# Mutating a nanobody against a DoxX family protein

The target is a DoxX family protein from Corynebacterium.

Target sequence: MSSDKARWGLTTLYTVAGFGHFVTPKPFEEIVPTYAPGTARFWNYLSGAGELGTAALLAAPNNKANKYGGLISAALLLAVWPGNFESVRQRLDRPWTEQIGWIARLPLQLPMIHASWKIWKGTTD

Starting nanobody, numbered sequentially along the chain: DVQLVESGGGLVQPGGSLRLSCAASESYPSGYSRAWYRQGPGEQRELVAVIYSDGYTYYADSVKGRFTISRDNAKNMVYLLMSNLRPEDTAVYYCNRHYGEPWGQGTQVTVSS

Predicted complex (target, then binder):
């Protein structure tokens, strides 16, 4: 609906999440799939940098940057979705109040992917 | 390769105590979640306790109140203090990360009078 609200919401999300990869890296490292090449630390830092870069693109006063920020945002959300399922699997023994947040995050990625795609398709360059 | 080595098992009388140790190789990252599992004779391996990277601990109902998991990040060690041991605690105890493989040799704990 409102692409501007979605853009700033996604910007805020990626800024917070991106910095989280560097401030508390170990939980993010533990959810990197075992089949991924390289180290979990590499993938965690790469993901954090990618999220901050996406936030910068979405926040920029430039329609071309916003457009590609939407595309990259959609790609990132799809790419990390398996990791979010793994995060839930690893935390089934934690308190239910914690689990509600982790589980609810899974279906909420659909609206975020949709919003990102709308920014990509709807931003004129 | 196996990067976690269990030790500290032995023979102990019912009601006794043991402390198991989980030593990590030099290259193993410190502060990751670790778990203790056990496998009794003819039984499937079961989860006993977890210590998460943020310090949260989980215990199986069968050991809650008797076992304590702890860690020393400086030495990259994780411990399982087993108190008030019962014959049904007899098993090979394994240390691994919460969803890790491969499994090590384990350390035998035998509780018998």
């Amino acid at each position: 609906m409102s692409s501007d609200k979605a853009r700033w919401g996604l910007t805020t999300l990626y800024t917070v999440a991106g910095f989280g990869h560097f401030v508390t890296p170990k939980p993010f490292e533990e959810i990197v799939p075992t089949y991924a090449p390289g180290t979990a630390r590499f993938w965690n830092y790469l993901s954090g940098a990618g999220e901050l870069g996406t936030a910068a693109l979405l926040a920029a006063p430039n329609n071309k940057a916003n457009k590609y920020g939407g595309l990259i945002s959609a790609a990132l959300l799809l790419a990390v979705w398996p990791g979010n399922f793994e995060s839930v699997r690893q935390r089934l023994d934690r308190p239910w109040t914690e689990q509600i947040g982790w589980i609810a995050r899974l279906p909420l990625q659909l609206p975020m992917i949709h919003a990102s795609w709308k920014i990509w398709k709807g931003t004129t360059d | 390769d196996v990067q976690l080595v269990e030790s500290g098992g032995g023979l102990v009388q019912p009601g006794g105590s043991l402390r198991l140790s989980c030593a990590a190789s030099e290259s193993y990252p410190s502060g990751y979640s670790r778990a203790w599992y056990r496998q009794g004779p003819g039984e499937q391996r079961e989860l006993v306790a977890v210590i998460y990277s943020d310090g949260y601990t989980y215990y199986a109902d069968s050991v809650k109140g008797r076992f304590t998991i702890s860690r020393d990040n400086a030495k990259n060690m994780v411990y399982l203090l087993m108190s008030n041991l019962r014959p049904e605690d007899t098993a090979v105890y394994y240390c691994n990360r919460h969803y890790g493989e491969p499994w090590g040799q384990g350390t035998q704990v035998t509780v018998s009078s």

All structures and changes in binding reported here are computed predictions, not measurements.

## CDR2 side chains

The nanobody's S53 hydrogen-bonds to E30, on a target helix. Does S53->P leave binding unchanged?

Prediction: No, binding goes down, so the starting design remains the template for the next mutant. No reliable pose emerges. Proline restricts the backbone and removes its amide hydrogen, which may distort CDR2.

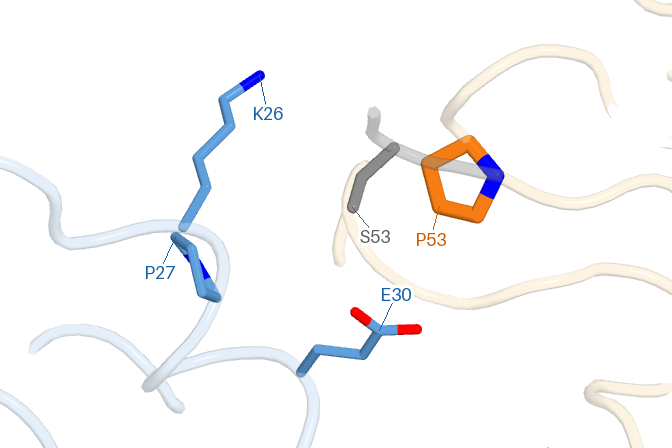
S53->P near target K26, P27 and E30, with the old side chain gray, the new one orange and the target's residues blue. The close-ups each come from a single predicted structure, whose polar contacts are dashed; only those that persist from model to model count as bonds in the text.

The nanobody's Y58 rests against D93, in a target loop. Is binding preserved in the Y58->I mutant?

Prediction: No, it is reduced, and the complex cannot be modelled with confidence. Isoleucine is shorter and branched, and probably cannot replace the broad face of the ring.

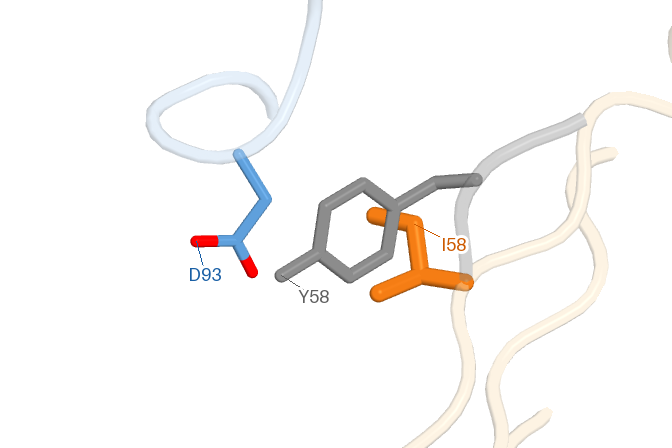
Y58->I beside target D93.

The template still has Y58 against target D93. Explain whether the Y58->N mutant gains or loses affinity relative to it.

Prediction: It loses affinity, and its placement is uncertain. A small polar side chain does not stand in for tyrosine either, which suggests that the ring's size or shape matters.

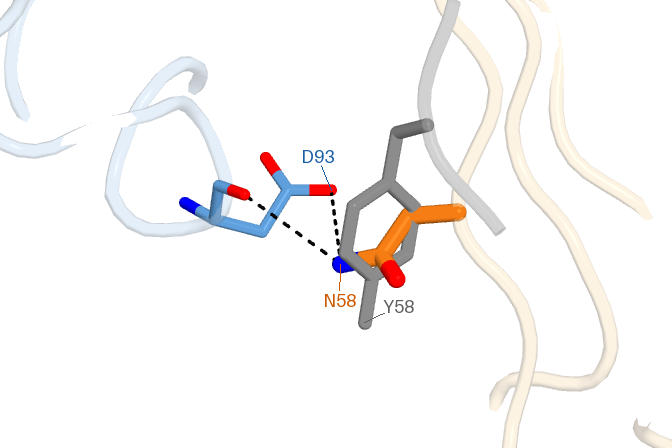
Y58->N beside target D93.

## CDR1 and CDR3

In CDR1, Y32 lies against the target's K26, E29 and E30 and hydrogen-bonds to E29. Does Y32->R reduce binding?

Prediction: Yes, it reduces it, leaving no dependable pose. Arginine could in principle pair with the glutamates, but it gives up the aromatic ring and may bring positive charge close to target K26.

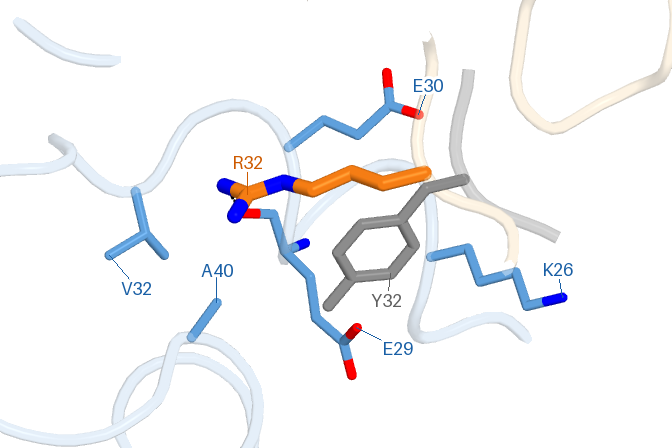
Y32->R among target K26, E29, E30, V32 and A40.

The nanobody's S30 hydrogen-bonds to target K26 through its backbone. What is S30->Y likely to do to binding?

Prediction: Likely diminish it, and the model settles on no clear arrangement. A backbone bond need not depend on the side chain, so the contacts do not explain the loss.

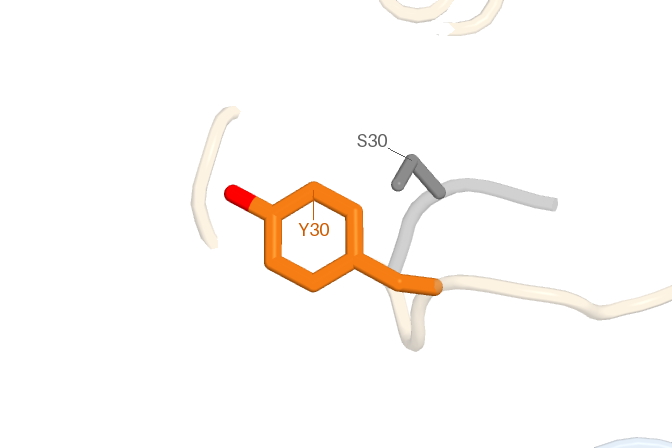
S30->Y laid onto the template's pose, with no target residue close enough to be drawn.

In CDR3, H98 touches target Q90 and hydrogen-bonds to target D93. Does H98->W leave binding unchanged?

Prediction: No, binding goes down, with no trustworthy pose. The larger indole may be too bulky for the space that histidine occupies.

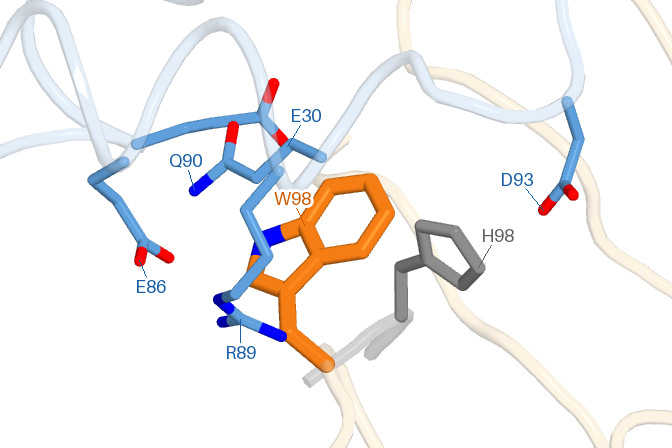
H98->W near target E30, E86, R89, Q90 and D93.

## CDR2 and the target loop around R94

The nanobody's D54 forms a salt bridge with target R94. Is binding preserved in the D54->S mutant?

Prediction: No, it is sharply reduced, and the nanobody cannot be placed reliably. Neutral serine cannot form a salt bridge, so the charge pair looks like an important anchor.

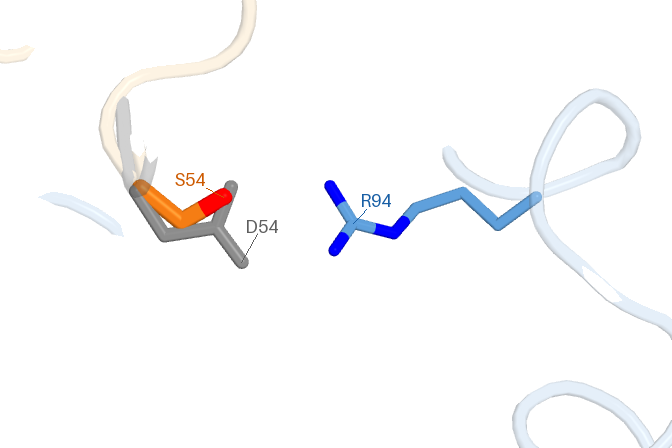
D54->S laid onto the template's pose, beside target R94.

The nanobody's Y52 hydrogen-bonds to the backbone of target Q90 and leans against target R94. Explain whether the Y52->G mutant gains or loses affinity.

Prediction: It loses affinity, and the binding geometry is unresolved. Glycine offers neither a hydroxyl for the backbone nor a ring for the arginine, and both losses may count.

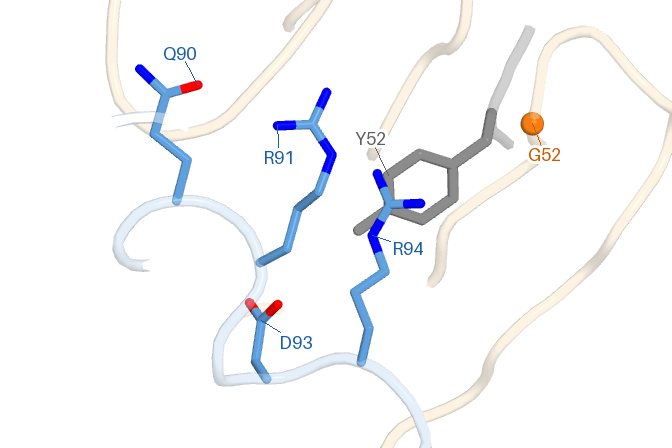
Y52->G near target Q90, R91, D93 and R94.

The nanobody's Y56 covers the target's R94 and P95. Does Y56->N reduce binding?

Prediction: Yes, it reduces it, and no convincing pose is found. Aromatic rings stack well against arginine and proline, whereas asparagine probably offers too little surface.

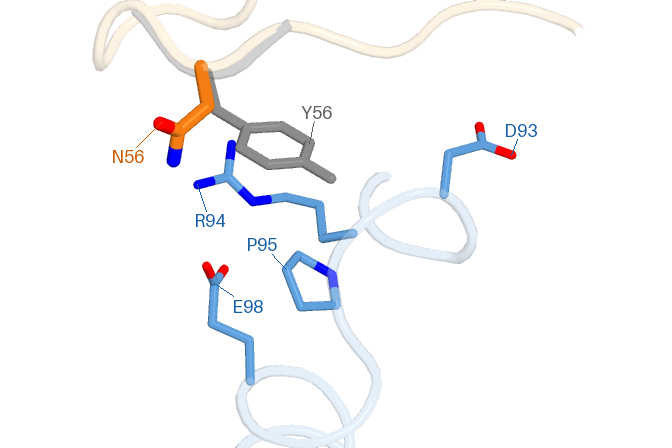
Y56->N laid onto the template's pose, near target D93, R94, P95 and E98.

The nanobody's Y58 contacts target D93. What is Y58->L likely to do to binding?

Prediction: Likely diminish it, again without a well-defined complex. Leucine joins isoleucine and asparagine, pointing to a preference for tyrosine's long, flat side chain that hydrophobicity alone does not satisfy.

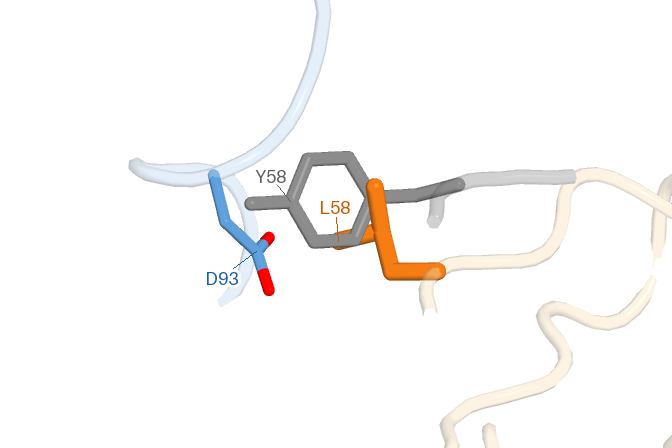
Y58->L beside target D93.

## CDR3 and CDR2

G100, in CDR3, makes no lasting contact with the target. Does G100->R leave binding unchanged?

Prediction: No, binding goes up by a large margin, and this mutant becomes the template. R100 hydrogen-bonds to the backbone of target E30 and V32, touches target T34 and E86, and forms a salt bridge with E86. The nanobody's H98 gains a bond from its backbone to target R89 but loses the one to D93, and its Y99 leaves target Q90. The long, positive side chain appears to reach unused backbone oxygens and an acid, tying together two stretches of the target.

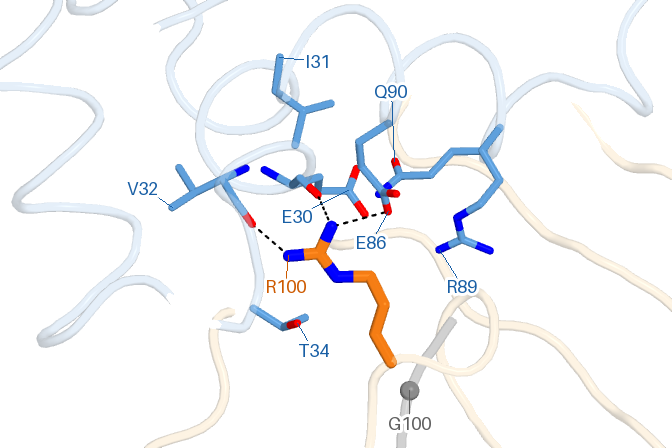
G100->R among target E30, I31, V32, T34, E86, R89 and Q90.

In the new template, D54 still pairs with target R94. Is binding preserved in the D54->E mutant?

Prediction: No, it is reduced. The pose shifts, and E54 touches target P27 instead of pairing with R94. The nanobody's Y52 loses its bond to target Q90, and its Y56 leaves target R94 and P95. New contacts, from nanobody Y37, Y58 and R100 to target D93, P95 and R89 respectively, apparently do not compensate. The charge is the same, so aspartate's shorter reach seems to matter too.

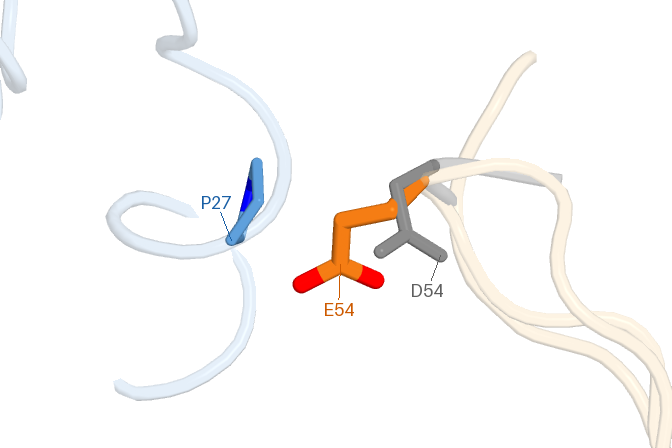
D54->E near target P27, with the old binder laid onto the new pose.

The nanobody's Y52 bridges the target's Q90 backbone and R94. Explain whether the Y52->L mutant gains or loses affinity relative to the template.

Prediction: It loses a great deal of affinity, and no credible pose remains. Leucine keeps some bulk, but without a hydroxyl or a flat ring it probably suits this polar site poorly.

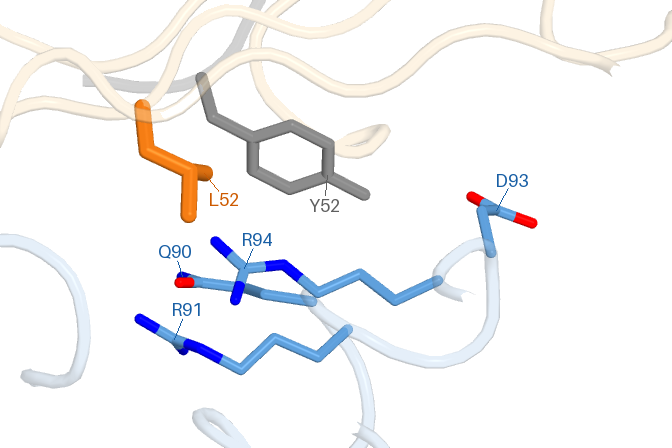
Y52->L near target Q90, R91, D93 and R94.

The nanobody's Y56 sits against target R94 and P95. Does Y56->R reduce binding?

Prediction: Yes, it reduces it greatly, and the docking is uncertain. Like asparagine, arginine removes the ring, and it may also be repelled by target R94.

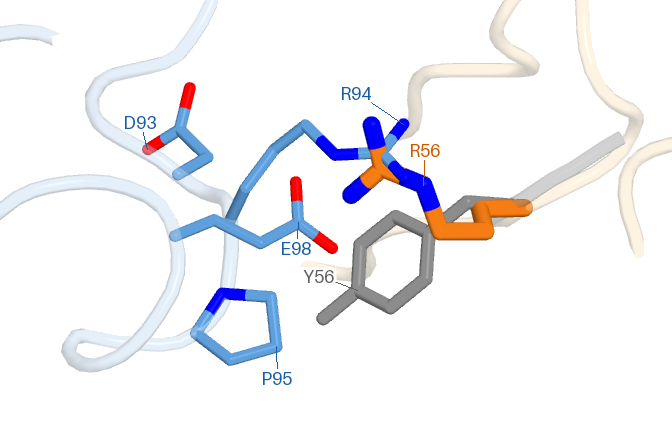
Y56->R laid onto the template's pose, near target D93, R94, P95 and E98.

## CDR2 and CDR1, between the target's helices and loop

In the current template, S53 only grazes target E30. What is S53->W likely to do to binding?

Prediction: Likely enhance it, so W53 joins R100 in the template. The indole lies against target K26 and P27. The nanobody's H98 gains a hydrogen bond to target E30, while its R100 loses the salt bridge with target E86. Tryptophan probably covers nonpolar surface on the lysine and proline that serine cannot reach, without constraining the backbone as S53->P would.

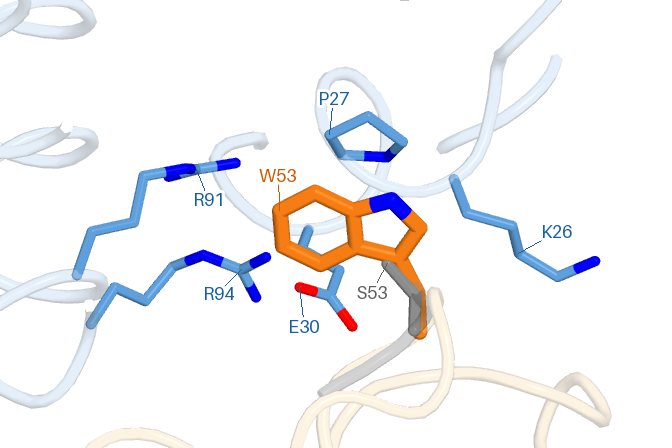
S53->W near target K26, P27, E30, R91 and R94.

The nanobody's Y52 keeps its bond to the target's Q90 backbone and its contact with R94. Does Y52->E leave binding unchanged?

Prediction: No, binding goes down. E52 forms a salt bridge with target R94, but the nanobody's D54 loses its own, and its Y56 comes off target R94 and P95 and hydrogen-bonds to target E98. Nanobody L47 and V50 now touch target D93 and R94, respectively. The new acid seems merely to take over an existing charge pair, at the cost of the tyrosine contacts.

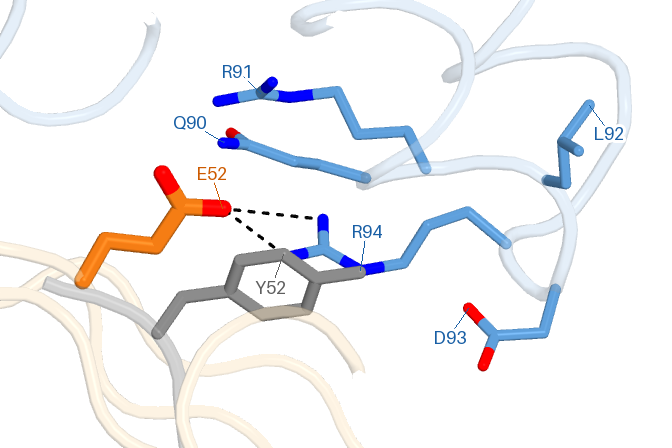
Y52->E near target Q90, R91, L92, D93 and R94.

The nanobody's Y32 spans target K26, E29 and E30, with a hydrogen bond to E29. Is binding preserved in the Y32->W mutant?

Prediction: Preserved and improved, and W32 is carried forward. It keeps all those contacts and also reaches target A40. The nanobody's R100 leaves target T34, bonds to the backbone of target I31 and regains its contact and salt bridge with E86, while its H98 loses the bond to target E30. Unlike arginine, tryptophan offers a larger aromatic face along with a hydrogen-bond donor, which likely explains the gain.

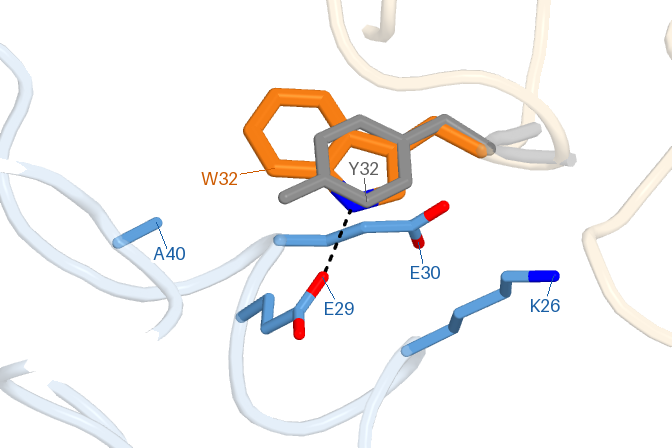
Y32->W among target K26, E29, E30 and A40.

T57, in CDR2, has no consistent contact with the target. Explain whether the T57->S mutant gains or loses affinity relative to the template.

Prediction: Neither; affinity is about the same, and the template keeps T57. Serine makes no persistent contact either, so the missing methyl group seems to matter little.

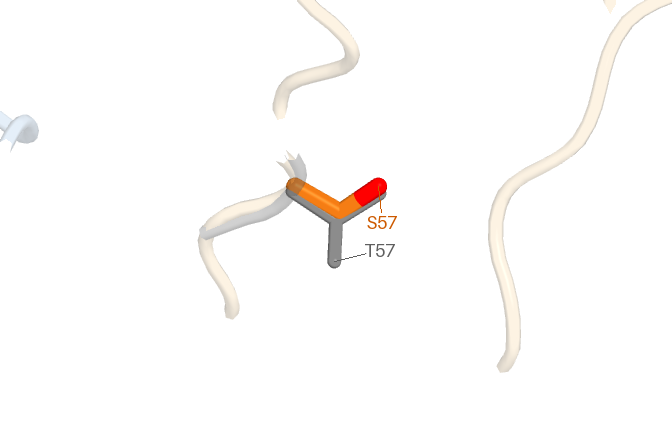
T57->S, with no target residue close enough to be drawn.

## The whole interface

The best design carries Y32->W + S53->W + G100->R. It is predicted to bind far better than the starting nanobody, and its interface is modelled with confidence.

Final sequence: DVQLVESGGGLVQPGGSLRLSCAASESYPSGWSRAWYRQGPGEQRELVAVIYWDGYTYYADSVKGRFTISRDNAKNMVYLLMSNLRPEDTAVYYCNRHYREPWGQGTQVTVSS

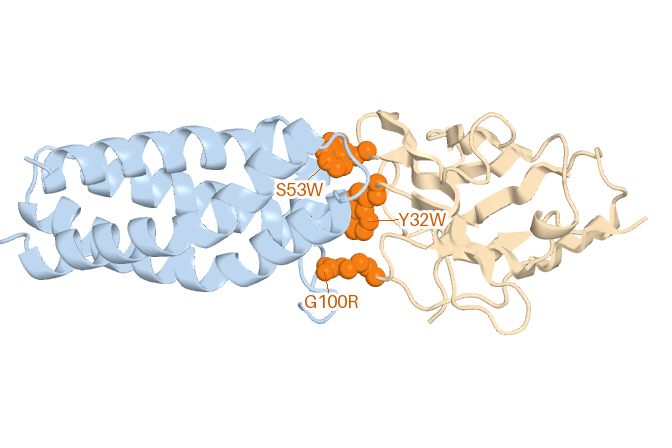
The final complex, with the target pale blue, the nanobody pale orange and the side chains that differ from the start as orange spheres.

Along the target's K26 to E30 stretch, the predictions favor large aromatic side chains. The nanobody's W32 covers target K26, E29, E30 and A40, and its W53 covers target K26, P27 and R91. Nanobody S33 and R97 add hydrogen bonds to target E30.

In CDR3, they favor a long, positive hydrogen-bond donor at position 100, where arginine brings a large predicted gain. It pairs with target E86 and the backbone of target I31 and V32, despite lying near the like charge of target R89. The nanobody's H98 holds target R89 and Q90.

Around the target's Q90 to P95 stretch, they favor the original CDR2 residues: a short acid at 54 for target R94, and tyrosines at 52 for the Q90 backbone, R91 and R94, at 56 for R94 and P95, and at 58 for D93.

They disfavor non-aromatic replacements at nanobody positions 32, 52, 56 and 58, including a second acid competing for target R94. They also argue against neutralizing or lengthening the nanobody's D54, and against proline at its position 53, tyrosine at 30 and tryptophan at 98.